Target, an OsmC family protein from Vampirovibrio: MTVTVTTLPKEGFRQTITSGPHTFFSDLPAEKGGQDTAADPHQLFYAGWGACTNMTLQLYCRKKGWPLQSVSTHFEEDKQGSKPSIRKRIEIKGNFDEAQLSRLKQIAEKCPVNRLIVNPKQIQVDLVHQDSDA

Starting minibinder, 72 residues: SSDDELDDEIFAAIEEVAKRYGYDDDVYEIGFYFTMEIFSNEASKYYEADENGEITAEEFAAAFEKYLASLQ

Computed backbone of the complex, before any changes:
């Protein structure tokens, strides 16, 4: 899978993002010098994580035959204590007992994006330069 | 329940396969969707369920690895 993020002329900080057949955008808010035309990088980060969480719960409930009506996931950065943390709050709508809800909390951590975020990574960076067009 | 315990064993088996591939997130993601029954028909080509329609986590992991090899 490839995700390409590109600047275009005269669009300021707005980014054009492509992956396969999909196109979307990122920008900075006005107070940070952007034009606020799209979600910022932090918003996109949490959106991907939340979407994966919700889809994981939908797929698991479909597999088990459990009556999920809807799910919403919220993220807040918590700076209390000696180091900052992320609070993930999942709201489930549907007829579930306590054991099913406890199981869904466990399953939410199985999503591939959650694993990608929490596992250690090797990161390689290549800088490639091209001269300006005339 | 015993169904939940088997699911957990299968998740652990998928993690172990991904570890052998050097923690390849693509390997984990493919195995994750097998567990969620998106690709279960593909996996069933590589194993035979018992009389109760069940497999062990080891049998699932072996079928999953055979599927991964077929993608080469």
């Amino acid at each position: 899978m490839t995700v390409t993020v590109t600047t275009l002329p005269k669009e300021g900080f707005r980014q054009t993002i492509t992956s396969g057949p999909h196109t979307f955008f990122s920008d900075l808010p006005a107070e940070k010098g952007g034009q606020d035309t799209a979600a910022d990088p932090h918003q996109l980060f949490y959106a991907g994580w939340g979407a994966c969480t919700n889809m994981t719960l939908q797929l698991y409930c479909r597999k088990k035959g459990w009556p999920l009506q809807s799910v919403s996931t919220h993220f807040e950065e918590d700076k209390q204590g000696s180091k900052p943390s992320i609070r993930k709050r999942i709201e489930i709508k549907g007829n579930f007992d306590e054991a099913q809800l406890s199981r869904l909390k466990q399953i939410a951590e199985k999503c591939p994006v959650n694993r990608l975020i929490v596992n250690p990574k090797q990161i390689q960076v290549d800088l490639v330069h091209q001269d300006s067009d005339a | 329940s015993s169904d939940d315990e088997l699911d957990d064993e299968i998740f652990a088996a998928i993690e172990e396969v991904a570890k052998r591939y050097g923690y390849d997130d693509d390997v984990y993601e493919i195995g994750f969707y097998f567990t969620m029954e998106i690709f279960s028909n593909e996996a069933s080509k590589y194993y035979e369920a018992d009389e109760n329609g069940e497999i062990t986590a080891e049998e699932f992991a072996a079928a999953f690895e055979k599927y991964l090899a077929s993608l080469q």

The site on the target was largely helical. Leu59, Tyr60, Ile107 and Pro112 offered nonpolar surface, amid the positive charges of Lys63, Lys64, Arg103, Lys110 and Arg115. The binder faced it with two helices and the loop after them. Nothing was measured here: structures and effects on binding alike were computed. Each step altered the template, meaning the best design up to that point.

The replacement p.Asp4Phe reduced predicted binding. In the binder's first helix, Asp4 had formed salt bridges with target Lys64 and Arg103 and a backbone hydrogen bond to the latter. The variant could not be placed reliably, but a phenyl ring probably answered this basic corner less well than a carboxylate.

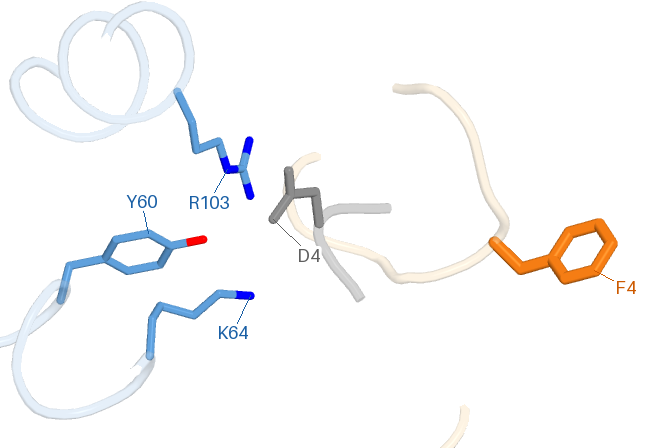
The p.Asp4Phe variant laid onto the template's pose near target Tyr60, Lys64 and Arg103, with the old side chain gray, the new one orange and target residues blue. The close-ups each come from a single predicted structure, whose polar contacts are dashed; the text goes by what most predictions agree on, which may be fewer bonds.

The calculation disfavored p.Tyr28Ile/p.Glu29Ile. In the second helix, Tyr28 had hydrogen-bonded to the backbone of target Lys110 and lain against Pro112 and Arg115, while Glu29 rested on Pro112. Isoleucine lacks tyrosine's reach and hydroxyl, though with two changes and an uncertain pose the cause stayed open.

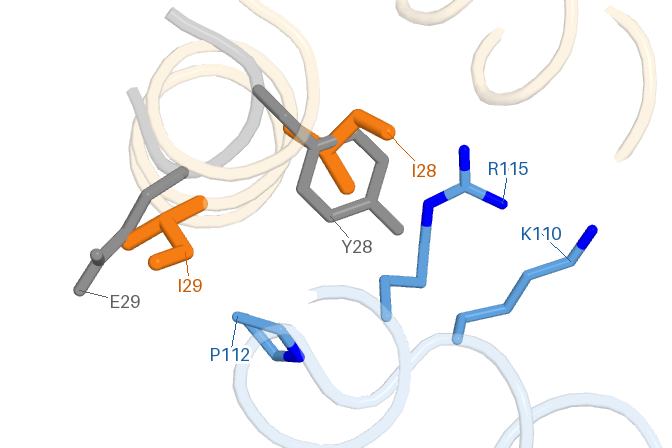
The p.Tyr28Ile/p.Glu29Ile replacements beside target Lys110, Pro112 and Arg115.

With p.Asp24Pro/p.Thr35Phe, predicted binding improved greatly. Thr35, late in the second helix, had only grazed target Lys63; Phe35 lay against it and made a backbone hydrogen bond to it. Position 24 remained marginal to target Arg115. The gain came despite lost contacts of binder Asp4 with Lys64, Asp7 with Lys63 and Ile38 with Leu59. A ring covering lysine's hydrocarbon stem may have helped, as may a proline steadying the helix's start. Both entered the template.

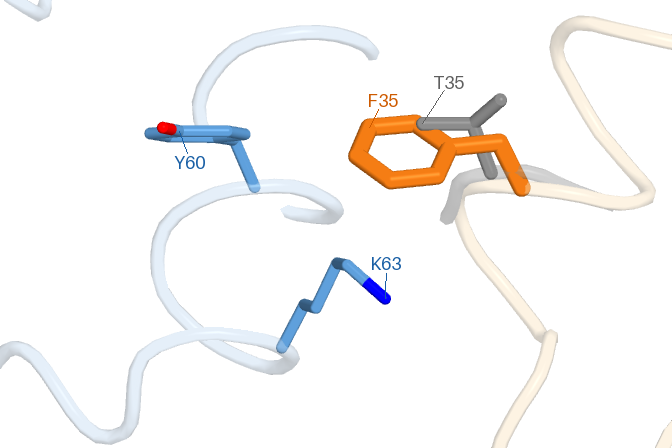
The p.Thr35Phe replacement with target Tyr60 and Lys63.

Predicted binding was essentially unchanged by p.Lys19Glu/p.Met36Phe. Glu19, in the first helix, made a salt bridge to target Arg115 where lysine had made no lasting contact. Phe36, in the second, kept methionine's contacts with target Leu59 and Tyr60 and added Lys63. However, binder Phe11 left target Ile107, and Phe35 lost its hydrogen bond. Gains and losses may have cancelled, and the template stayed.

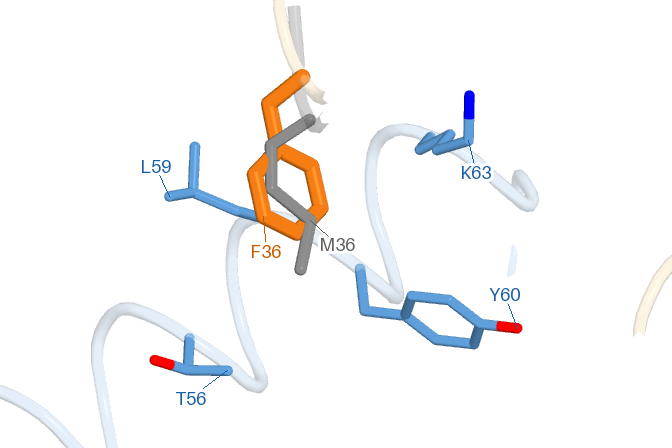
The p.Met36Phe replacement among target Thr56, Leu59, Tyr60 and Lys63.

A large reduction in predicted binding followed p.Asp8Trp/p.Phe32Tyr. Trp8, in the first helix, gave up aspartate's salt bridge to target Arg103 and found no partner, although binder Asp7 took up that arginine. In the second helix, Tyr32 kept phenylalanine's packing against target Thr56, Lys110 and Pro112, reached Leu59 and hydrogen-bonded to Thr56. Binder Asp25 lost a hydrogen bond to target Asn119. Either the missing charge or the cost of burying a hydroxyl could have been responsible.

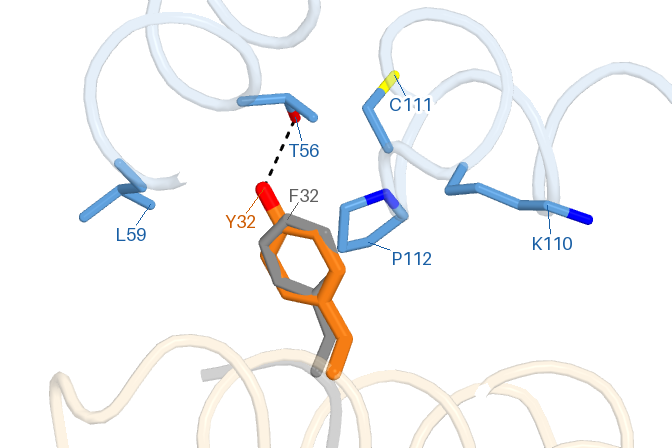
The p.Phe32Tyr replacement among target Thr56, Leu59, Lys110, Cys111 and Pro112.

The replacement p.Arg20Glu left predicted binding about the same and was not kept. Neither side chain at this first-helix position engaged the target steadily, which suggested that negative charge was of little use without a partner in reach.

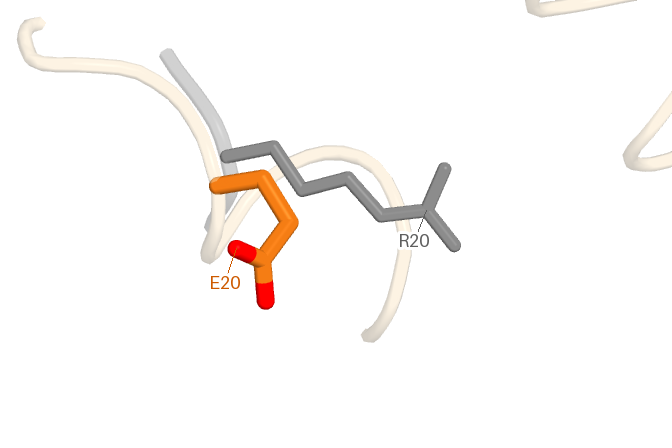
The p.Arg20Glu replacement, with no target residue close enough to be drawn.

The pair p.Glu15Gln/p.Met36Tyr was strongly disfavored by the calculation. Gln15, in the first helix, still touched target Arg115, but a neutral hydrogen bond replaced the salt bridge. Tyr36 behaved like Phe36, adding target Lys63 while Phe11 lost Ile107 and Phe35 lost its hydrogen bond. Both a weaker pairing and a bulky ring unsettling its neighbors may have counted.

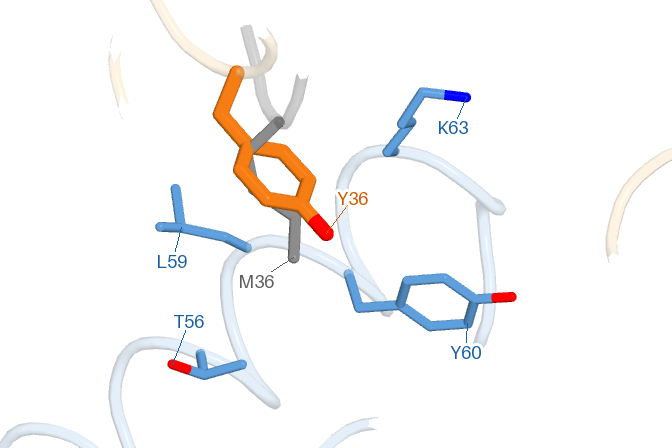
The p.Met36Tyr replacement among target Thr56, Leu59, Tyr60 and Lys63.

Predicted binding was reduced by p.Phe35Tyr/p.Phe39Leu. Tyr35 met target Lys63 just as phenylalanine had, while Leu39, in the loop, gave up a glancing contact with that lysine. Binder Ile38 regained target Leu59, and Asp3 lost its salt bridge to Lys64. These small shifts did not clearly explain the result.

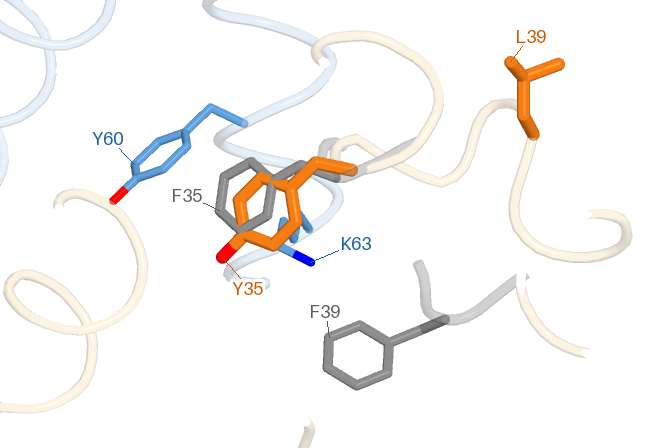
The p.Phe35Tyr/p.Phe39Leu replacements near target Tyr60 and Lys63.

The step to p.Ile38Leu improved predicted binding. In the template this loop isoleucine only brushed target Lys63, whereas leucine settled against target Leu59. The two are isomers, so shape was the likely reason: leucine branches farther from the backbone and may have fitted the nonpolar patch more easily. Leu38 was carried forward.

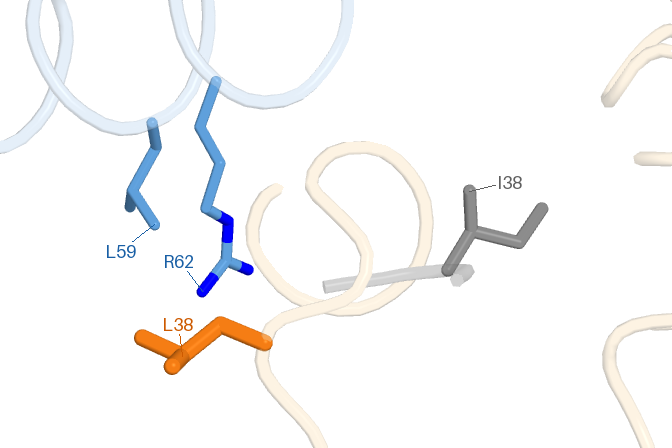
The p.Ile38Leu replacement near target Leu59 and Arg62, with the old binder laid onto the new pose.

On its own, p.Glu15Lys reduced predicted binding. Lysine still lay against target Arg115, but put a positive charge where glutamate had formed a salt bridge. Attraction had presumably turned into repulsion.

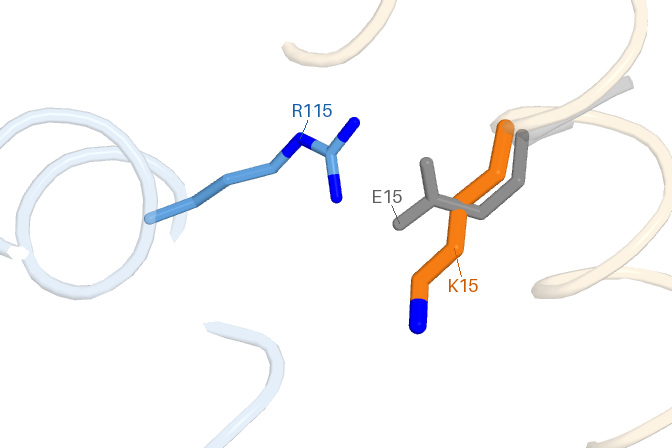
The p.Glu15Lys replacement beside target Arg115.

Predicted binding fell with p.Asp7Glu/p.Glu15His/p.Glu37Met. The longer Glu7, in the first helix, kept its bonds to target Tyr60 and Lys64, packed against Tyr60 and added a salt bridge to Arg103. His15 offered target Arg115 only a hydrogen bond. In the loop, Met37 lost glutamate's salt bridge to target Lys63 and its backbone hydrogen bond to Arg62. Removing two acids probably outweighed any gain at position 7.

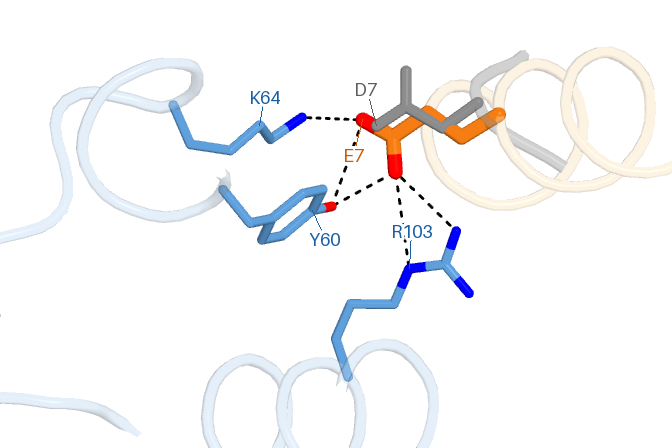
The p.Asp7Glu replacement with target Tyr60, Lys64 and Arg103.

For p.Glu15Ile/p.Tyr28Leu/p.Glu29Pro, predicted binding was sharply reduced, and no dependable pose emerged. The replacements removed the carboxylate paired with target Arg115, the hydroxyl bonded to the Lys110 backbone and the glutamate resting on Pro112. A proline within the second helix may also have distorted it.

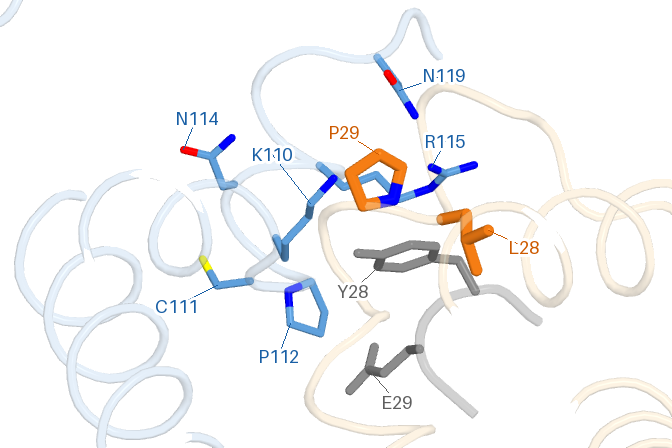
The p.Tyr28Leu/p.Glu29Pro replacements laid onto the template's pose near target Lys110, Pro112 and Arg115.

The calculation weighed heavily against p.Phe32Tyr/p.Met36Ile/p.Glu37Arg. In the template, Phe32 packed against target Thr56, Lys110, Cys111 and Pro112, Met36 covered Leu59 and Tyr60, and Glu37 paired with Lys63. The variant's pose was uncertain, but arginine beside a basic patch was a plausible liability. Tyr32 had again appeared in a large loss, without being tested alone.

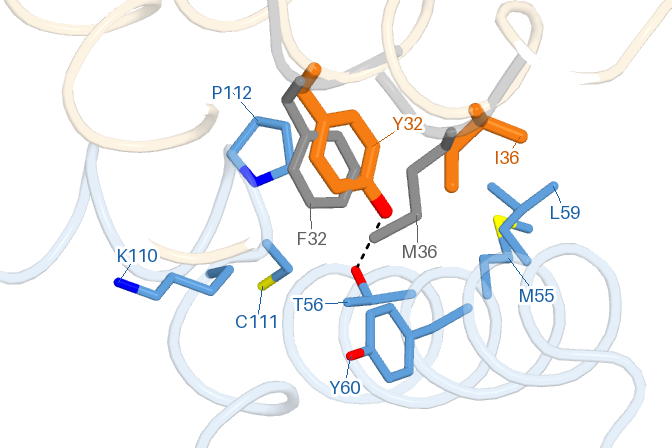
The p.Phe32Tyr/p.Met36Ile replacements near target Thr56, Leu59, Tyr60 and Pro112.

The combination p.Glu15Val/p.Met36Tyr/p.Leu38Val greatly reduced predicted binding. Val15 scarcely reached target Arg115, and the shorter Val38 lost Leu59. Tyr36 again added target Lys63, while Phe35 lost its hydrogen bond and Phe32 drew away from Lys110 and Cys111. A new salt bridge from binder Glu37 to target Arg62 evidently did not compensate.

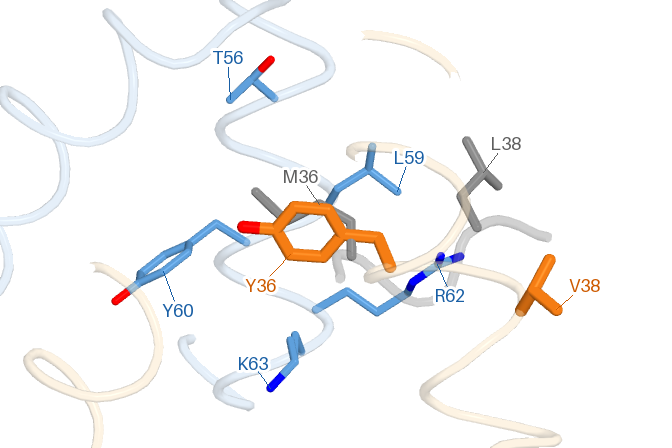
The p.Met36Tyr/p.Leu38Val replacements near target Leu59, Tyr60, Arg62 and Lys63.

Predicted binding dropped steeply with p.Tyr28Glu. Glutamate formed a salt bridge to target Arg115, but tyrosine's packing there and its hydrogen bond to the Lys110 backbone disappeared. Binder Glu15 and Asp25 also lost their bridges to Arg115. The new acid seemed to compete for an arginine already well served, at the price of a useful ring.

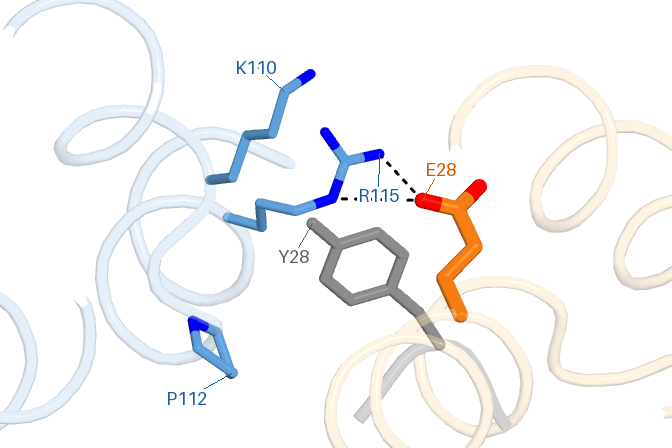
The p.Tyr28Glu replacement beside target Lys110, Pro112 and Arg115.

Made singly, p.Met36Phe was disfavored by the calculation. The ring touched target Leu59, Tyr60 and Lys63, but the backbone hydrogen bond to Arg62 was lost, as were Phe11's contact with Ile107 and Phe35's hydrogen bond. Flexible methionine apparently let its neighbors sit better. Glu19 might have masked this cost earlier, although that template was different.

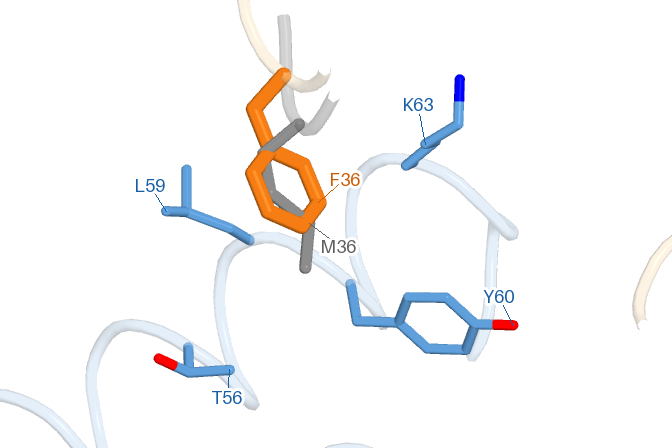
The p.Met36Phe replacement among target Thr56, Leu59, Tyr60 and Lys63.

The calculation favored p.Ser40Glu/p.Asn41Gly/p.Ser44Ala, and all three were kept. None of these loop positions held a steady contact with the target before or after, so contacts did not explain the gain. A change in loop shape or overall charge was possible.

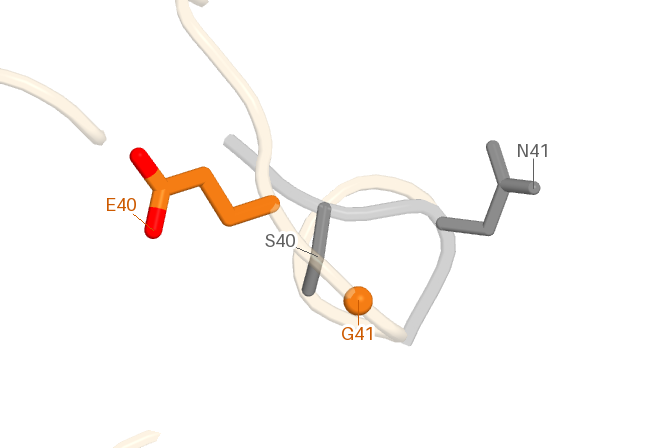
The p.Ser40Glu/p.Asn41Gly replacements, with no target residue close enough to be drawn.

This last template was the best design, with a confidently modelled interface and much better predicted binding than the start. It carried p.Asp24Pro/p.Thr35Phe/p.Ile38Leu/p.Ser40Glu/p.Asn41Gly/p.Ser44Ala.

Final sequence: SSDDELDDEIFAAIEEVAKRYGYPDDVYEIGFYFFMELFEGEAAKYYEADENGEITAEEFAAAFEKYLASLQ

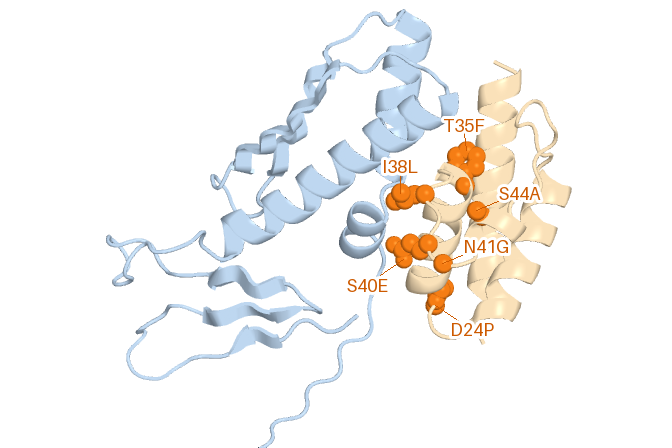
The whole final complex, with the target pale blue, the binder pale orange and the side chains that differ from the start as orange spheres.

For this target, the predictions favored a nonpolar center ringed by well-placed acids. At the center, binder Phe11 met target Ile107 and Lys110, Phe32 lay on Thr56, Lys110, Cys111 and Pro112, and Phe35 covered Tyr60 and Lys63. Target Leu59 was served by Tyr33, a flexible Met36 and Leu38, while binder Tyr28 supplied a ring against Arg115 and a hydrogen bond to the Lys110 backbone. Around them, binder Asp3 and Asp7 paired with target Lys64, Asp4 and Asp8 with Arg103, Glu15 and Asp25 with Arg115, and Glu37 with Lys63.

Single replacements argued against phenylalanine at binder positions 4 and 36, lysine at 15 and glutamate at 28. Combined replacements cast less certain doubt on tyrosine at 32 or 36, neutral residues at 15 and loss of the acids at 8 and 37. Throughout, the predictions tended to disfavor a new contact that came at the expense of those around it.